Mutations in an antibody Fv directed at an Algibacter acyl carrier protein

The target is an acyl carrier protein from Algibacter, or possibly one domain of it.

Target sequence: MNDIILKYIKEDLLNNEIEDDFDDSEDLLGGGILDSLGMVQLIAFVENEFKIQVGPEDMIIENFMTVGHIVNYIKGK

Starting Fv, with the heavy and light chains each numbered sequentially: VH: EVQLVESGAEVKKPGSSVKVSCKASGGTGSNYEDSWVRQAPGQGLEWMGGIVTIFDAANYAQKFQGRVTITADRSTSTVYMELSGLRSEDTAVYYCARMNVLETGIFIDLWGRGTLVTVSS VL: QSVLTQPPSASGTPGQRVTISCSGSSSIIEKNEVYWYQQLPGTAPKLLIYRDNKLPSGVPDRFSGSKSGTSASLAISGLRSEDEADYYCATFGNSSKDYVFGGGTKLTVL

Predicted complex (target, then binder):
Amino acid sequence: MNDIILKYIKEDLLNNEIEDDFDDSEDLLGGGILDSLGMVQLIAFVENEFKIQVGPEDMIIENFMTVGHIVNYIKGK
Amino acid sequence: EVQLVESGAEVKKPGSSVKVSCKASGGTGSNYEDSWVRQAPGQGLEWMGGIVTIFDAANYAQKFQGRVTITADRSTSTVYMELSGLRSEDTAVYYCARMNVLETGIFIDLWGRGTLVTVSS
Amino acid sequence: QSVLTQPPSASGTPGQRVTISCSGSSSIIEKNEVYWYQQLPGTAPKLLIYRDNKLPSGVPDRFSGSKSGTSASLAISGLRSEDEADYYCATFGNSSKDYVFGGGTKLTVL
């Protein structure tokens, strides 16, 4: 899961144009890796790729702050 | 089904501000941006900006930067657009619109009925 | 400056095929998906074509979209009087975060 999500962020959302590499512990929005629209695109990718639905009550930054948090959220579904 | 309802029509004087609301009702889902699009009489559609409500983050078209403020109240499912320094050319129908955000595309698929703002002296 | 250019007007007679063009740069048209909106007189716009050539539920298949290079095209076959409307192309600029509309085309059915 981590590698699939990291690959999507790095290749598709950032177009392989990153200054510093990052792992599954980096704060995506607060660390400036993604903007808010990029975060929504990532959530849409996760829903489609892993066949889950993120409801309104789960749309909190704590579930999606890092790739690690996203993987944990997916596993709890 | 989601429905978008704008606040009622307004008449404003030049130099003042207007704040229009858009209430969303029905539906669920989280992968959207709520936007404002205006249309002056006899003219085309003009995207003004939008907000990703879950992150409280607004984006503005360059033309409106500094004049428009878009905010959201998540407890009432309401989005607001405030336009300042009104001029006669700001007379238009103002639509709220929902942008569907997919991994492969971002597009408006839901429109409100629009509300008329008239700027006259 | 992302500008989508449409002819200001188009016309046809019932039963004919009409096309409406939408021109831009390759960085706008080729790299982004093109959407089309229909606005009937006195109403809000509605989505007509998404992702270049796909039809939402409820849109008749006599509407079609295509894209090549710096141009996109909306085609209406079997033209009807109820197709008299304004038509807008649109794209989303991913880097600018702008949703851009073309200037619109007024279609008259003679």

All structures and binding outcomes here are in silico predictions, not measurements.

In round 1, light K97→W is predicted to be neutral, so the starting design remains the incumbent, the best design so far. The CDR-L3 lysine forms a salt bridge with target D35, whereas tryptophan lies against D35, L37 and G38. The added packing may offset the lost charge pair.

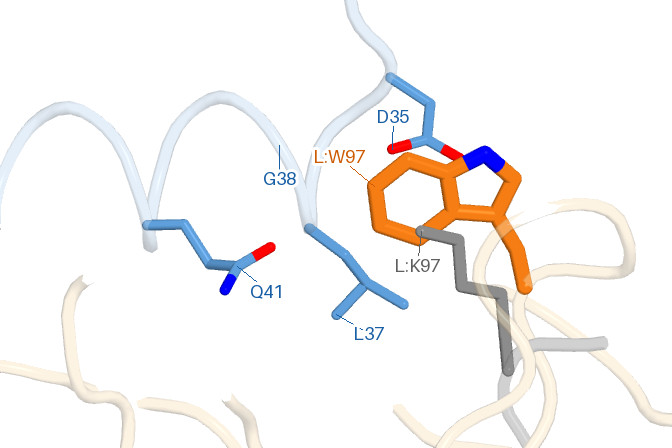
Light K97→W beside target D35, L37, G38 and Q41, with the old side chain gray, the new one orange and target residues blue. In every panel, a dashed line is a polar contact in that particular model; the discussion ignores those that don't recur across predictions.

Round 2 introduces heavy E33→K, and predicted affinity is essentially unchanged. Either CDR-H1 side chain only grazes target L37, which suggests that the charge has no partner on the target. A new contact between heavy E103 and target Y8 brings no evident benefit, and E33 stays.

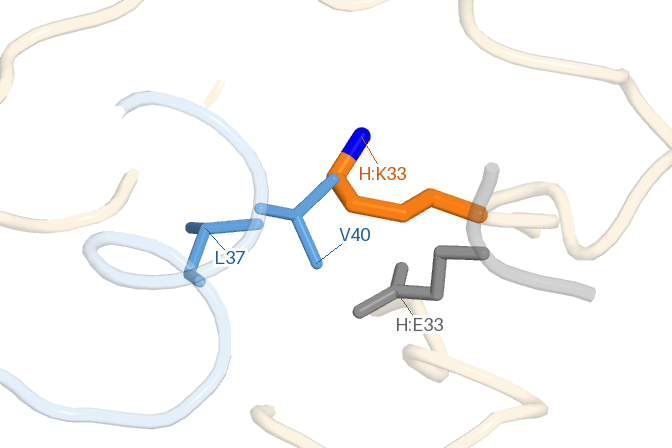
Heavy E33→K with target L37 and V40.

With heavy F55→D in round 3, predicted affinity decreases and the mutation is discarded. This CDR-H2 phenylalanine rests on target L29, S36, M39, V40 and I61, a mostly hydrophobic patch. The variant cannot be placed reliably, so its contacts are unknown, but a short, charged carboxylate is probably a poor substitute for an aromatic ring on such a surface.

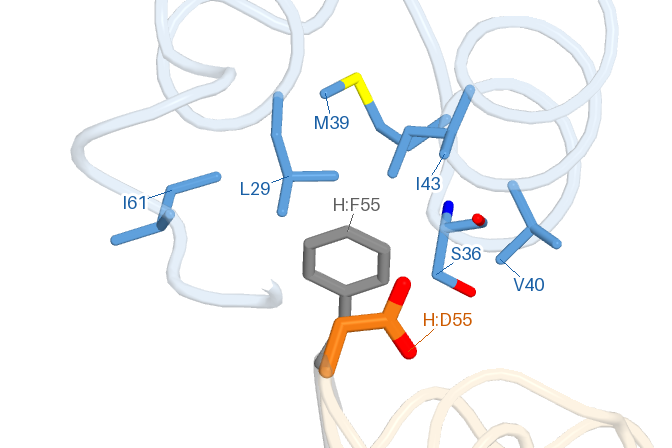
Heavy F55→D, laid onto the earlier design's pose, with target L29, S36, M39, V40, I43 and I61.

Light E33→Y, in round 4, is predicted to be neutral and is not kept. Neither residue at this CDR-L1 position makes lasting contact with the target. Heavy V52 picks up target L37, without apparent consequence.

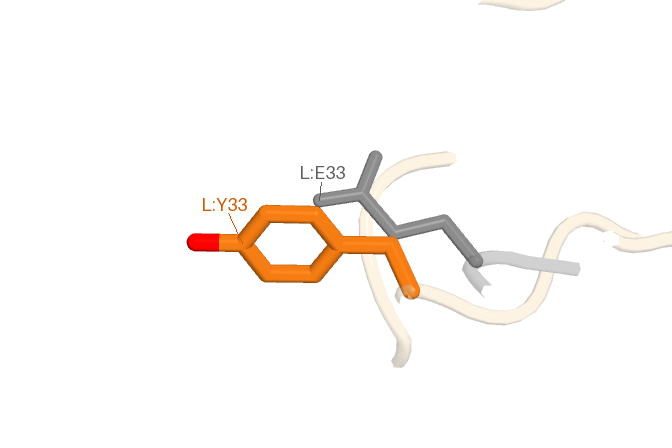
Light E33→Y, with no target residue near enough to draw.

Round 5 tests heavy N31→H + heavy E103→P, and the modelled interface improves, making this variant the incumbent. In CDR-H1, histidine preserves the asparagine's contact with target A44 and hydrogen bond to E47, and adds packing against V40 and E47. In CDR-H3, the glutamate touches target F45 and hydrogen-bonds to N48. Proline gives up that bond but sits against Y8, A44 and F45, with a backbone hydrogen bond to Y8. Heavy V52 also reaches target L37. Both new rings plausibly suit these partly nonpolar helical surfaces, and proline may stiffen the loop, but their contributions cannot be separated.

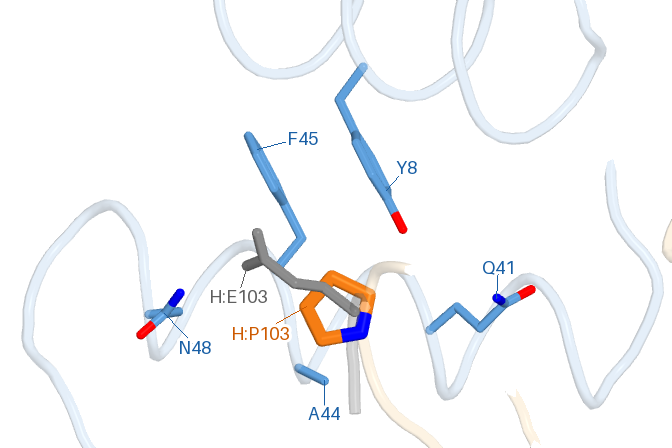
Heavy E103→P with target Y8, Q41, A44, F45 and N48.

In round 6, light N94→Y leaves predicted affinity about level and is set aside. The CDR-L3 asparagine brushes target D12 and Q41, and tyrosine brushes only Q41. Elsewhere, heavy F55 gains target L29, heavy V52 and I106 lose L37, and heavy P103 loses its hydrogen bond to Y8. These shifts have no clear net effect.

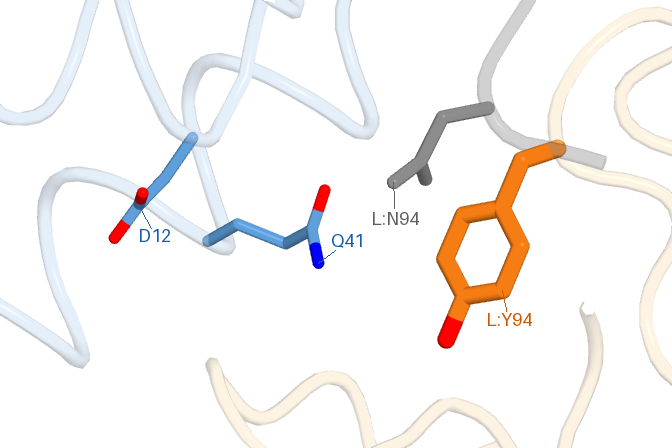
Light N94→Y with target D12 and Q41.

The combination in round 7, heavy F55→L + heavy L102→G, is predicted to be deleterious, and the incumbent stands. Beforehand, F55 covers target S36, M39, V40 and I61, and the backbone of L102 in CDR-H3 hydrogen-bonds to target Q41. The variant's pose is too uncertain to assign contacts. Leucine may fill the patch less well than phenylalanine, or glycine may loosen the loop; this round cannot distinguish the two.

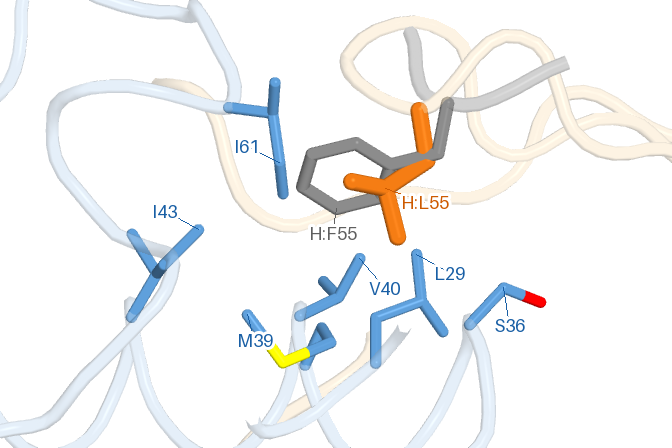
Heavy F55→L with target L29, S36, M39, V40, I43 and I61.

In round 8, heavy F55→T makes the modelled interface deteriorate sharply and is dropped. The ring that lies on target S36, M39, V40 and I61 is removed, and again no dependable pose emerges. Because threonine is uncharged, charge alone is unlikely to account for the losses at this position. The common factor appears to be removal of a broad hydrophobic side chain.

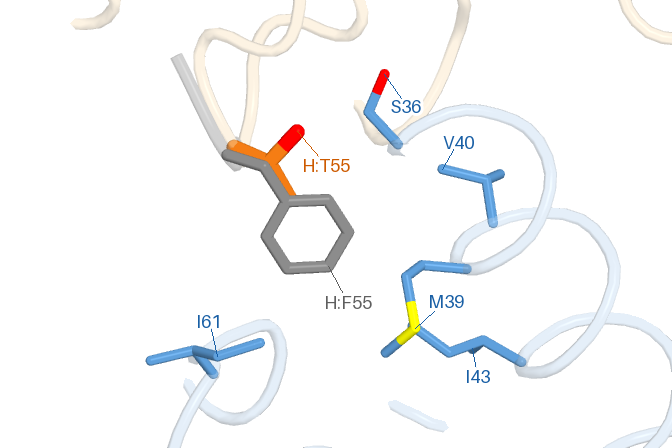
Heavy F55→T, laid onto the earlier design's pose, with target S36, M39, V40, I43 and I61.

Round 9 brings heavy I54→M, which is predicted to be neutral. The CDR-H2 isoleucine contacts target M59, while the longer methionine also reaches I43 and I60, and heavy F55 gains target L29. Either hydrophobic residue seems adequate, and the extra reach yields no evident advantage. I54 is retained.

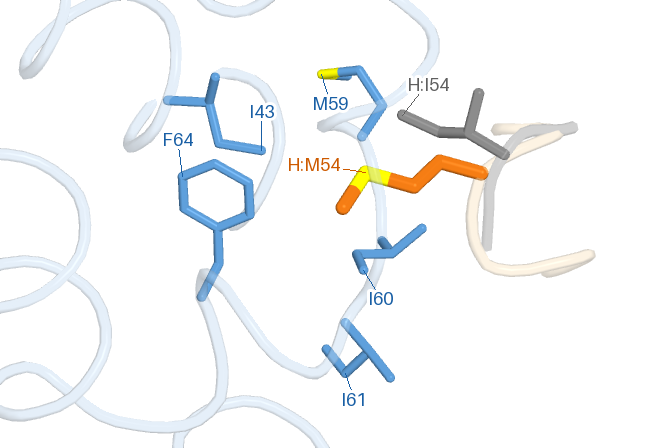
Heavy I54→M with target I43, M59, I60, I61 and F64.

Predicted affinity holds steady with light N94→S in round 10, so the incumbent is unchanged. Serine trades the asparagine's glancing contacts with target D12 and Q41 for a hydrogen bond to target N15. A bond at the rim may be worth little when water can satisfy the same groups. Together with the tyrosine result, this suggests a tolerant position.

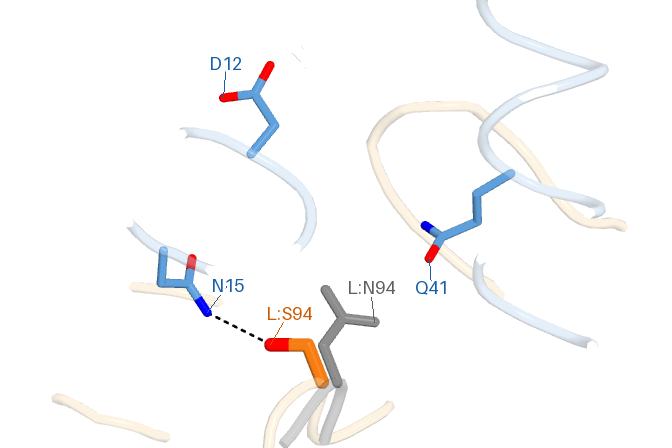
Light N94→S with target D12, N15 and Q41.

In round 11, light K97→R increases predicted affinity and is carried forward. In the design entering this round, the lysine merely lies against target D35. Arginine forms a salt bridge with D35 and a hydrogen bond to Q41, and heavy N59 gains a hydrogen bond to target S36. The guanidinium group, with its longer reach and multiple donors, may engage this polar edge better than either lysine or tryptophan.

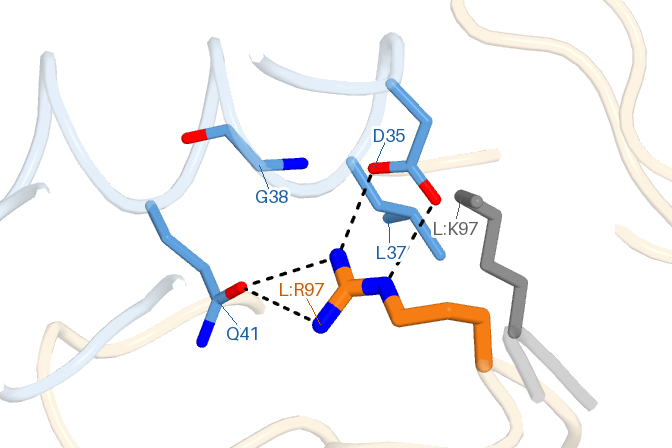
Light K97→R with target D35, L37, G38 and Q41.

Heavy I106→W, in round 12, is predicted to be deleterious and is not adopted. Both CDR-H3 side chains contact target L37 and Q41, so the added bulk finds no new partner. Heavy P103 gains a backbone hydrogen bond to target Q41, and light R97 gains packing on L37. However, heavy H31 loses its packing on target E47, heavy E33 loses L37, and heavy N59 loses its bond to S36. The indole may be too large to fit without displacing its neighbours.

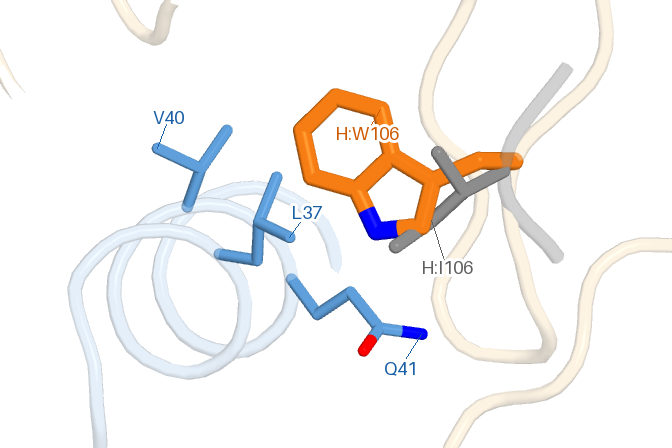
Heavy I106→W with target L37, V40 and Q41.

Round 13 introduces heavy T104→D; the modelled interface improves, and the variant becomes the incumbent. Neither threonine nor aspartate has a persistent target partner, so the contacts do not explain the gain. An effect on the shape of CDR-H3 is possible but not shown.

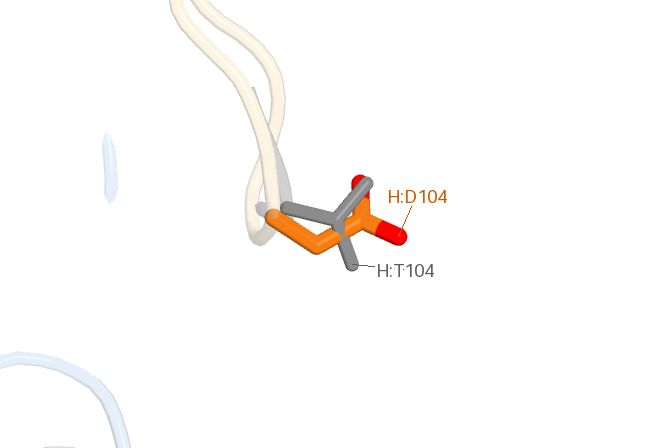
Heavy T104→D, with no target residue near enough to draw.

In round 14, heavy G105→A is predicted to be beneficial and is incorporated. Glycine has no stable contact with the target, and alanine only skims Q41, which hardly accounts for the result. Alanine allows fewer backbone conformations and might therefore steady CDR-H3.

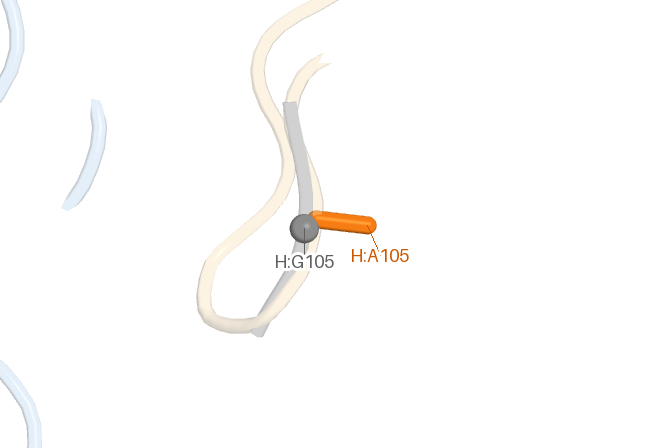
Heavy G105→A, with no target residue near enough to draw.

With heavy S30→I in round 15, predicted affinity is much the same, and serine stays. The CDR-H1 serine touches target M59, while isoleucine extends to V54 and P56 as well. As at heavy position 54, wider hydrophobic contact around target M59 brings no clear return.

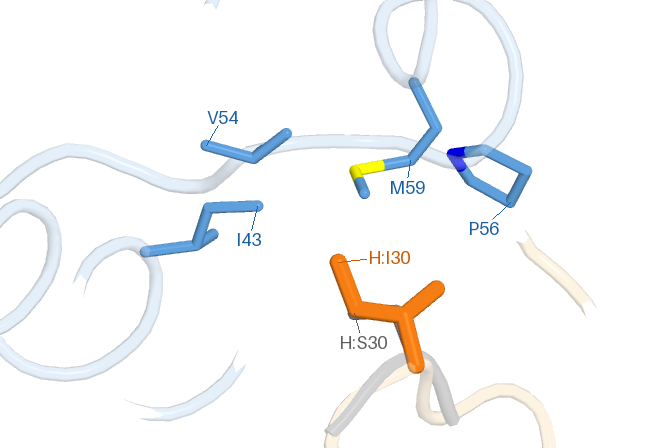
Heavy S30→I with target I43, V54, P56 and M59.

In round 16, heavy V101→Y decreases predicted affinity steeply and is discarded. The CDR-H3 valine sits against target V40 and Q41, but tyrosine keeps only V40. Heavy H31 also loses its contact with target A44 and its hydrogen bond to E47, and heavy F55 loses V40. These losses across several loops suggest that the large ring wedges the Fv away from the helix.

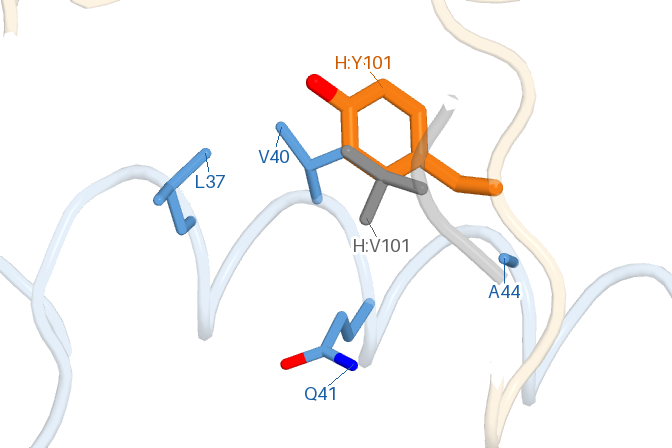
Heavy V101→Y with target L37, V40, Q41 and A44.

The best design overall is the incumbent from round 14, carrying heavy N31→H + E103→P + T104→D + G105→A and light K97→R. It is predicted to bind far better than the starting Fv, and its interface is modelled with confidence.

Final sequence: VH: EVQLVESGAEVKKPGSSVKVSCKASGGTGSHYEDSWVRQAPGQGLEWMGGIVTIFDAANYAQKFQGRVTITADRSTSTVYMELSGLRSEDTAVYYCARMNVLPDAIFIDLWGRGTLVTVSS VL: QSVLTQPPSASGTPGQRVTISCSGSSSIIEKNEVYWYQQLPGTAPKLLIYRDNKLPSGVPDRFSGSKSGTSASLAISGLRSEDEADYYCATFGNSSRDYVFGGGTKLTVL

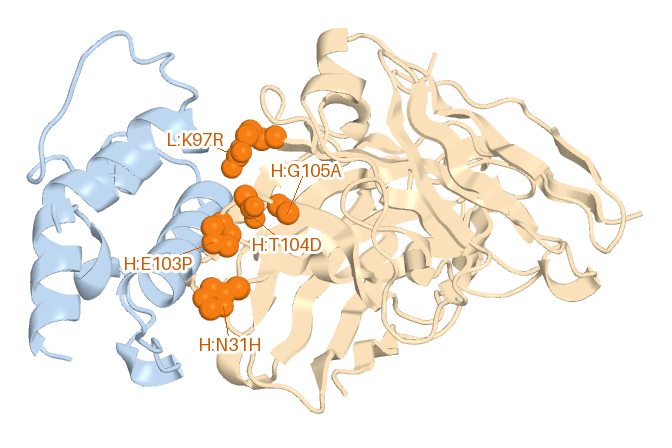
The final complex, with the target pale blue, the binder pale orange and side chains that differ from the start as orange spheres.

The predictions favor a binder that covers the target's helical face from S36 to N48 with closely fitted, largely nonpolar side chains. Heavy F55 is best kept as a broad aromatic residue over target M39, V40, I43 and I61. Heavy V101, against V40 and Q41, and heavy I106, against L37 and Q41, are favored as compact aliphatic residues. Heavy V52 and light F92 also cover target L37, although neither is varied here. Heavy H31 and P103 are favored as a pair, the histidine bonding to target E47 and the proline resting on Y8, A44 and F45. Arginine is preferred at light 97, opposite target D35, and heavy D104 and A105 help for reasons the contacts leave open. The changes to avoid are small polar residues at heavy 55, bulky aromatics at heavy 101 or 106, and heavy F55→L + L102→G. The substitutions tried at heavy 30, 33 and 54 and light 33 and 94 are tolerated but offer no predicted gain, even where they add contacts.